Mutating a minibinder against a Heyndrickxia ginsengihumi protein

The target is an N6 adenine-specific DNA methyltransferase N-terminal domain-containing protein from Heyndrickxia ginsengihumi, possibly just one domain of it. The site is a mostly helical surface where hydrophobic side chains lie among charged and polar ones.

Target sequence: MRIETIKEVLAKCDGLINKANKSFVRNLLIFKYLNDCFDQERNIIKQDFLIRGICEVEAKQLIEEHAYYNVVFIPVCARWNTLKQASNIHESISTAIEHILESNPNIHLPIKYENGNNDIDDFTTIALMTLIEVLQFEAIVIQEEWKVIEHWLNEVKDV

Starting binder, 87 residues: MEEEKREELEEFLRSMASSKRLVANYLRRMKEEGASKEELRKAADEFGELFEFRLEFYKDEFGDLLDMELFLEDIYEELEEFIEEEQ

Backbone model:
């Protein structure tokens, strides 16, 4: 993903982020990153099974097993596309983070407790998700991308 | 169209459809809470601008397979239908 794409998406988010919701927005970006890494690994694992001659039905069952993954495992109930079906989206994101932590007990995740869940409305959450979906994170080339994101988060002003 | 490209397009369309559903559900709740049609249109226009922004990033990849202007027009028409629906 190009750095220019990140900057364009973040610039569009400027009207949606403030100091009160900054931690939630950071967690949403981390969640998108974890989801993208999981989806990429899941697809690689599935294709490897199909190349080995495992049928589509069996491959789909096998790729749900935690043991095949070298990245943070995302249970079905916590996947980005599953959350888009939620009736209360921002609460569902917080619950999804808890499920991810429960599924990965030996991994320290850079996700912080969001004490401002009541400080962000569903309009803002949906708007942020719509914009953030443009970002397609890759596990290998994340450090420079995340530096841009962290700089942007640190420049959040009260307006 | 190659199978990989077709699968990518289908996934994109599913993602867009679920995003539209999420927005429609939000507008329905606004209506249930007593929002005016003017308030509903303002929200729909704001989401429409976000969908337009998102589509620009896929124009090079899928522009040959999907008429982006028509797709965006359909999004706005669907949102207007939700606004005009009786509860």

The binder's first helix runs past target Lys84, Asp122 and Ile126, while its second covers target Phe123, Leu131 and Val134. All structures and outcomes here are computed, with effects on binding judged from modelled interfaces rather than measured. Each variant mutates the binder and is compared with the parent sequence, the best design so far.

The first variant puts serine in place of Tyr26, aspartate in place of Glu46, and tyrosine in place of both Phe53 and Arg54. Tyr26 and Glu46 touch target Phe123, Phe53 covers target Val9, Lys12 and Leu131, and Arg54 forms a salt bridge with target Glu133. The variant comes out far behind in the prediction. The model finds no reliable placement for it, so the cause cannot be traced.

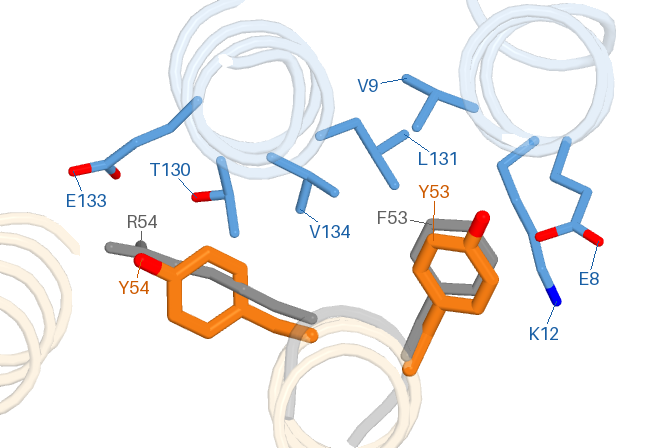
Tyrosines in place of Phe53 and Arg54 near target Val9, Leu131 and Glu133, with old side chains gray, new ones orange and target residues blue. These views use one predicted model apiece and draw its polar contacts as dashes; the text follows the consensus of the predictions, so the two can differ.

Next come arginine in place of Ser18, leucine in place of Tyr26, tryptophan in place of Glu46 and isoleucine in place of Leu50. Ser18 meets target Lys84, Tyr26 and Glu46 share target Phe123, and Leu50 covers target Ala127 and Leu131. The set is predicted to weaken binding greatly. The new residues keep those partners and add others, though binder Phe51 leaves target Thr130. The contacts do not readily explain so large a drop.

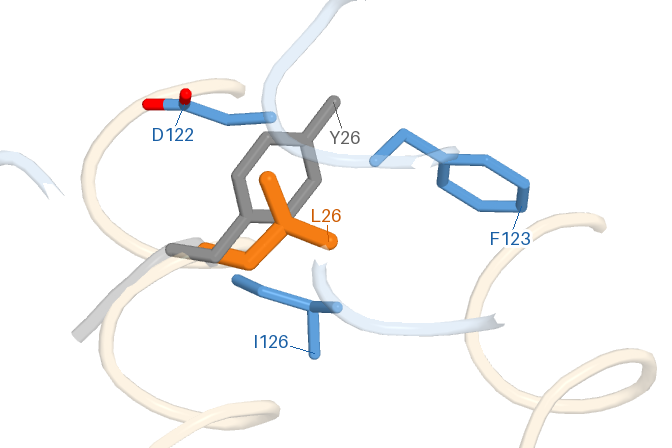
Leucine in place of Tyr26, beside target Asp122, Phe123 and Ile126.

Another variant has isoleucine in place of Lys31, alanine in place of Arg54 and lysine in place of Tyr58. Only Arg54 engages the target firmly, at Glu133 and Val134. The prediction puts this far behind. Lys58 hydrogen-bonds to target Gln136, but alanine cannot keep the salt bridge, and the first helix loses contacts too. Both losses plausibly contribute.

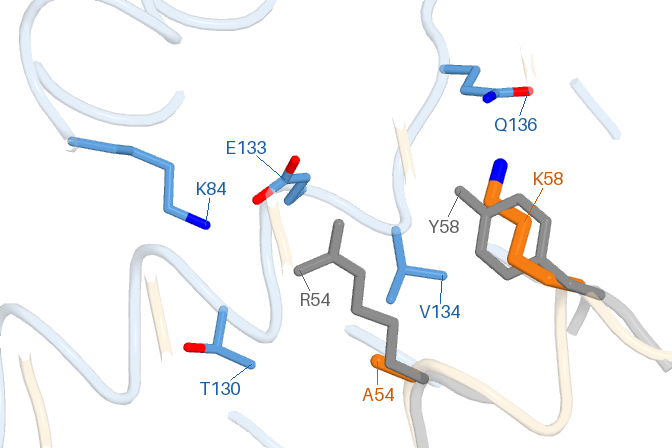
Alanine in place of Arg54 and lysine in place of Tyr58, near target Glu133, Val134 and Gln136.

Alanine in place of Ser15 is paired with methionine in place of Phe57. The serine's backbone hydrogen-bonds to target Lys84, and the phenylalanine rests on target Thr5, Glu8 and Val134. This pair comes out ahead in the prediction and joins the parent sequence. Those contacts persist, and binder Tyr58 settles against target Val134. Alanine favors helices and flexible methionine may fit more easily, so either could be responsible.

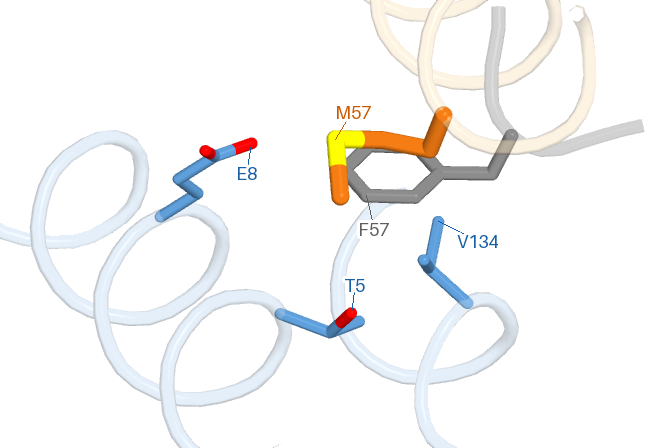
Methionine in place of Phe57, beside target Thr5, Glu8 and Val134.

Now consider lysine in place of Ser19 and tryptophan in place of Tyr58. Ser19 hydrogen-bonds to target Lys84 and Glu133, and Tyr58 to target Gln136. Predicted binding weakens sharply, and no dependable complex emerges. The new lysine may crowd or repel target Lys84, or the tryptophan may be too bulky.

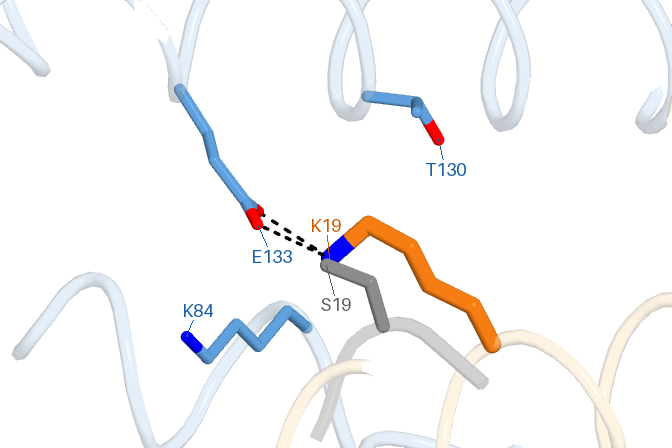
Lysine in place of Ser19, near target Lys84, Thr130 and Glu133.

The next variant carries glutamine in place of Arg29, leucine in place of Glu46 and asparagine in place of Leu50. Arg29 bonds to target Asp122 and the Ser87 backbone, Glu46 touches target Phe123, and Leu50 covers target Ala127 and Leu131. It comes out about level in the prediction and is not kept. Gln29 loses both bonds, while Asn50 hydrogen-bonds to target Thr130 and the Ala127 backbone. Gains and losses may cancel.

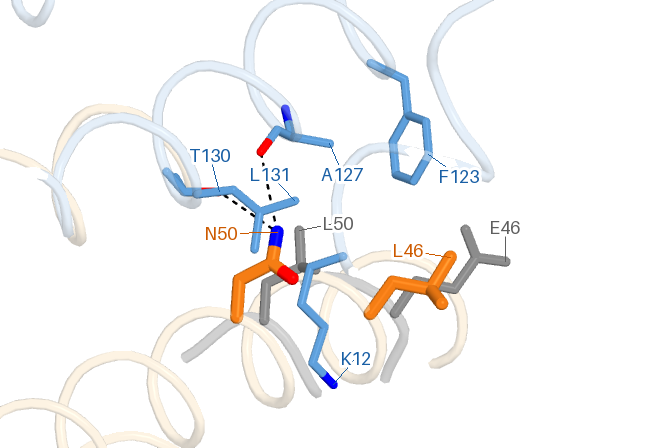
Asparagine in place of Leu50 and leucine in place of Glu46, near target Phe123, Ala127 and Thr130.

Tryptophan in place of Ser18 and tyrosine in place of Val23 enlarge two first-helix residues that only graze target Lys84 and Ile126, respectively. The variant falls far behind in the prediction, with no trustworthy binding arrangement. Light contact need not mean spare room, and these rings may not fit.

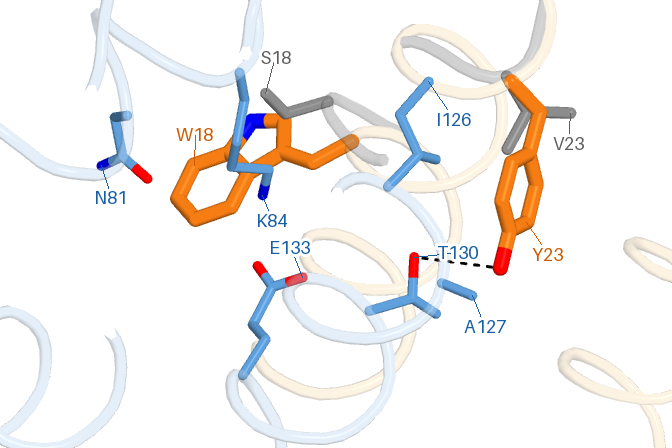
Tryptophan in place of Ser18 and tyrosine in place of Val23, near target Lys84 and Ile126.

Asparagine in place of Leu22 accompanies glutamine in place of Arg54. The leucine lies against target Lys84 and Ile126, and the arginine pairs with target Glu133. Together they are predicted to weaken binding greatly. Asn22 keeps only Ile126, and Gln54 hydrogen-bonds to the target's Thr130 backbone. That bond probably cannot make up for the lost hydrophobic packing and charge pairing.

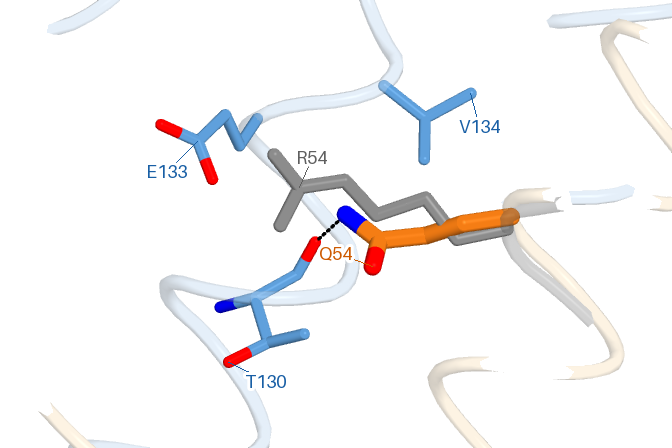
Glutamine in place of Arg54, beside target Thr130, Glu133 and Val134.

Next are asparagine in place of Ser19, valine in place of Ala43 and glutamine in place of Glu46. Ser19 bonds to target Lys84 and Glu133, while Glu46 touches target Phe123 and Ala43 hardly reaches it. The trio is predicted to strengthen binding and is carried forward. Asn19 hydrogen-bonds to target Lys84 and Thr130, Val43 joins Gln46 against Phe123, and binder Arg54 gains a bond to the Thr130 backbone. Both the added polar links and fuller coverage of the ring could help.

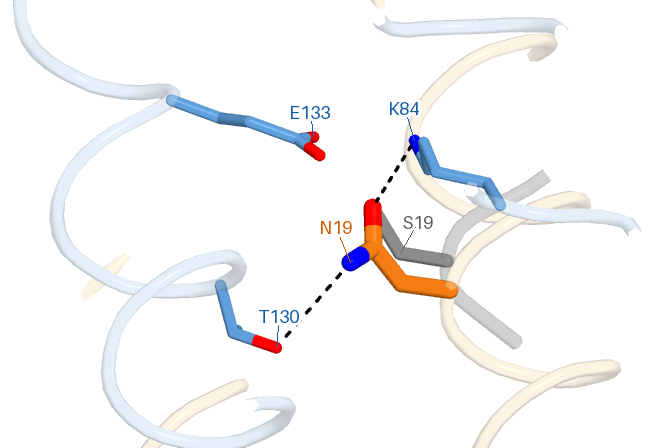
Asparagine in place of Ser19, beside target Lys84, Thr130 and Glu133.

Another variant introduces glycine in place of Met1, methionine in place of Phe51, glutamate in place of Asp74 and valine in place of Phe82. Only Phe51 has a steady target contact, with Thr130. The variant comes out ahead in the prediction and becomes the parent sequence. Met51 merely brushes Thr130, binder Asn19 gains a hydrogen bond to target Glu133, and some packing on target Ile126 and Ala127 disappears. The helices may settle differently, but the contacts give no clear explanation.

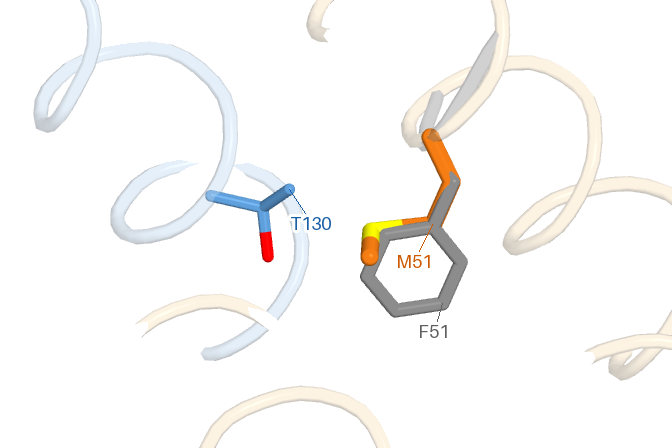
Methionine in place of Phe51, beside target Thr130.

Arginine in place of Asn19 comes with glutamate in place of Tyr58. Asn19 links target Lys84, Thr130 and Glu133, and Tyr58 holds target Val134 through packing and a bond to its backbone. Predicted binding weakens. Arg19 forms a salt bridge with Glu133 but no bond to Lys84, and Glu58 has no lasting contact. The new charge pair apparently does not repay those losses.

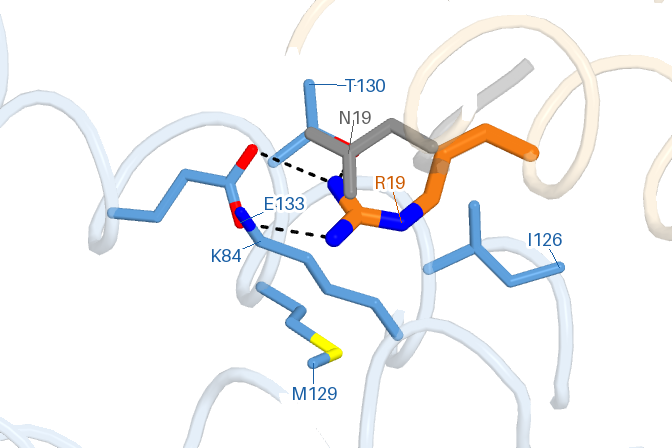
Arginine in place of Asn19, near target Lys84, Thr130 and Glu133.

Glutamate in place of both Ser18 and Arg54 is combined with tyrosine in place of Gln46 and phenylalanine in place of Tyr58. On the target, Ser18 grazes Lys84, Arg54 pairs with Glu133, Gln46 touches Phe123 and Tyr58 holds Val134. This comes out behind in the prediction. Glu18 bonds to target Gln85 and Tyr46 reaches target Ala127, but Glu54 faces the like charge of Glu133, and Phe58 lacks the hydrogen-bonding hydroxyl. These costs likely outweigh the gains.

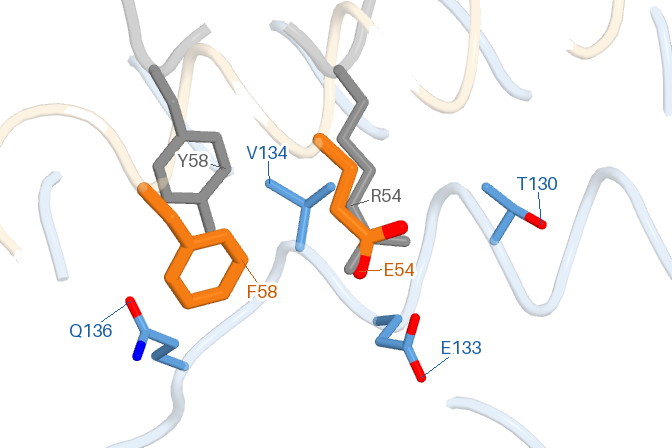
Glutamate in place of Arg54 and phenylalanine in place of Tyr58, near target Glu133, Val134 and Gln136.

The second helix now receives aspartate in place of Glu49, valine in place of Phe53 and lysine in place of Met57. Glu49 has no steady partner, whereas the other two cover a target patch including Thr5, Val9 and Leu131. The prediction shows a large weakening of binding. The binder shifts, Lys57 pairs with target Glu133, and Ala15 and Asn19 lose their bonds to target Lys84. Large hydrophobic residues here may keep the binder in register.

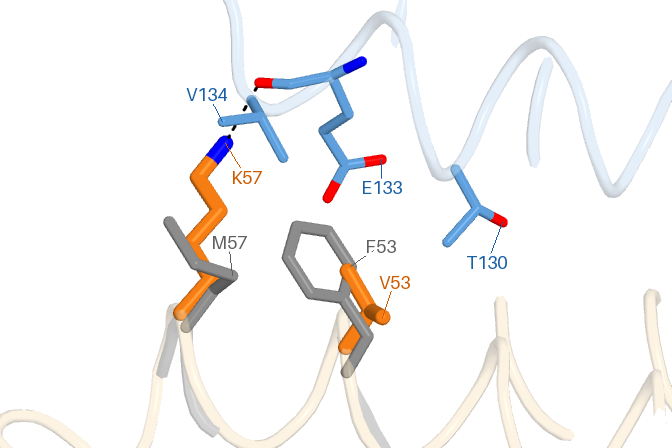
Valine in place of Phe53 and lysine in place of Met57 near target Thr130, Glu133 and Val134, with the old binder laid onto the new pose.

Next come histidine in place of Asn19, threonine in place of Gln46, glutamate in place of Phe53 and asparagine in place of Met57. The old residues supply hydrogen bonds around target Thr130 and packing on target Phe123, Leu131 and Val134. The variant lands far behind in the prediction, and its position on the target is uncertain. Polar side chains probably suit the hydrophobic patch poorly, though no mutation is isolated.

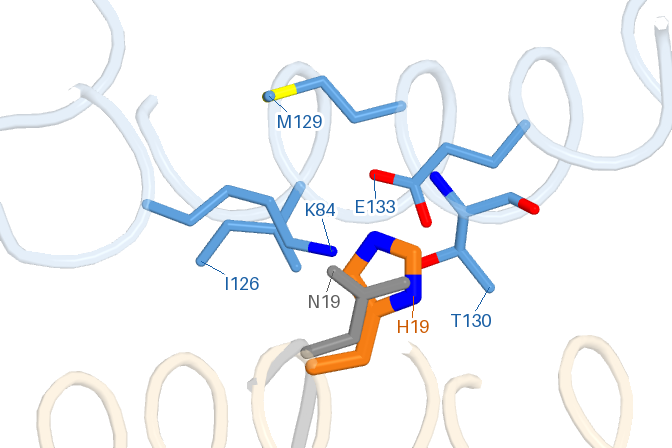
Histidine in place of Asn19 near target Lys84, Thr130 and Glu133, with the variant laid onto the parent's pose.

The first helix takes lysine in place of Ser18, leucine in place of Asn19, phenylalanine in place of Leu22 and tyrosine in place of Arg29. The first three sit by target Lys84, and Arg29 pairs with target Asp122. Binding is predicted to be far weaker, with no convincing complex. Leucine cannot reproduce asparagine's hydrogen bonds, nor tyrosine the salt bridge, which may be part of the reason.

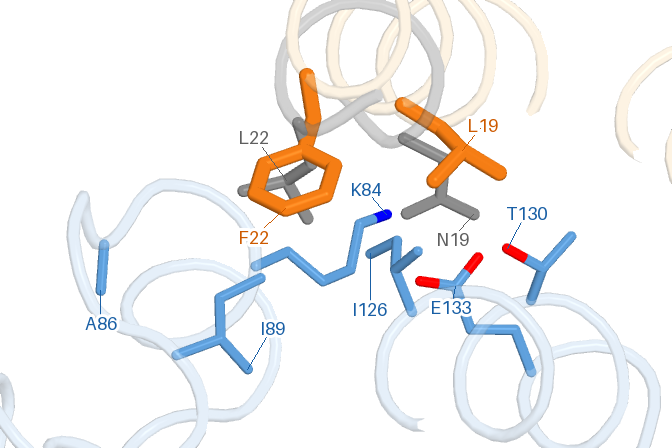
Leucine in place of Asn19 and phenylalanine in place of Leu22, near target Lys84, Ile126 and Thr130.

Another variant has methionine in place of Leu22, glutamine in place of Glu49 and phenylalanine in place of Arg54. Leu22 touches target Lys84 and Ile126, Glu49 has no regular contact, and Arg54 bonds to target Thr130 and Glu133. It comes out far behind in the prediction. Met22 additionally reaches target Ile89, and Phe54 still lies against target Glu133 and Val134 but makes neither bond. Packing alone seems a poor substitute for arginine's polar contacts.

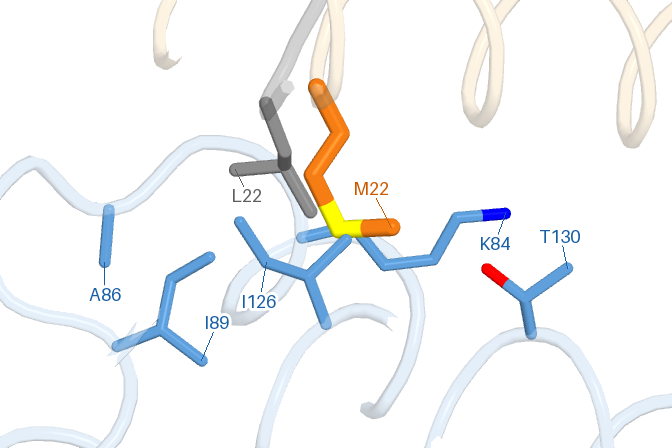
Methionine in place of Leu22, near target Lys84, Ile89 and Ile126.

Isoleucine in place of Leu22 is tried with tyrosine in place of Phe53 and histidine in place of Arg54. The old residues' target partners include Lys84, Val9 and Glu133, respectively. These mutations are predicted to weaken binding greatly. All three of those contacts vanish, along with binder Asn19's bonds to Lys84 and Glu133. Even chemically related replacements, taken together, appear to disturb the fit.

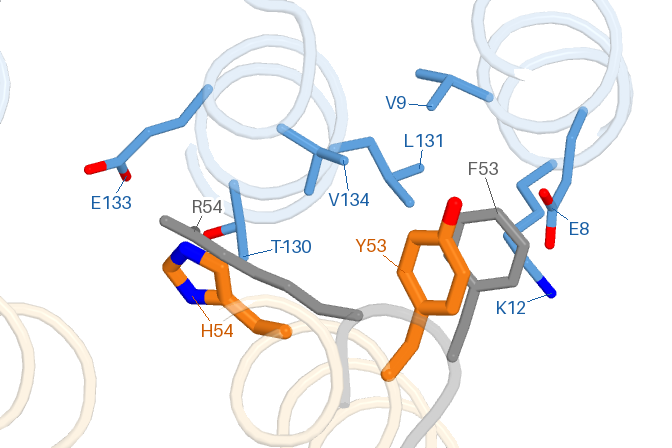
Tyrosine in place of Phe53 and histidine in place of Arg54, near target Val9, Leu131 and Glu133.

The best design comes out far ahead of the start in the prediction, and its interface is modelled with confidence. It carries Gly1, Ala15, Asn19, Val43, Gln46, Met51, Met57, Glu74 and Val82.

Final sequence: GEEEKREELEEFLRAMASNKRLVANYLRRMKEEGASKEELRKVADQFGELMEFRLEMYKDEFGDLLDMELFLEEIYEELEEVIEEEQ

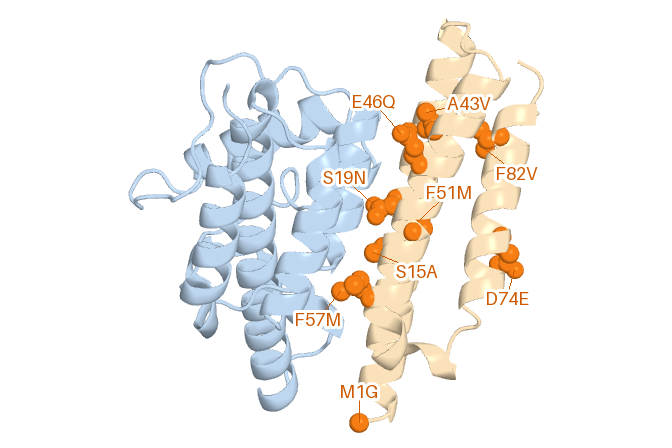
The final complex, with the target pale blue, the binder pale orange and side chains that differ from the start as orange spheres.

Because the mutations come in groups, preferences at single positions remain inferences. On the binder's first helix, the predictions favor a compact hydrogen-bonding residue, Asn19, among target Lys84, Thr130 and Glu133, supported by the backbone of Ala15 and by Leu22 against target Lys84 and Ile126. Binder Tyr26, Val43, Gln46 and Phe47 surround target Phe123. Arg29 pairs with target Asp122 and Leu50 covers target Ala127 and Leu131, although one variant replaces both at little predicted cost.

Further along the second helix, the predictions favor hydrophobic Phe53 and Met57 over target Val9, Leu131 and Val134, positively charged Arg54 beside target Glu133, and Tyr58 with its hydroxyl available for bonding. They disfavor every tested combination that replaces binder Leu22, Phe53 or Arg54, enlarges Ser18, puts a charged or bulkier residue in place of Asn19, or makes position 57 polar.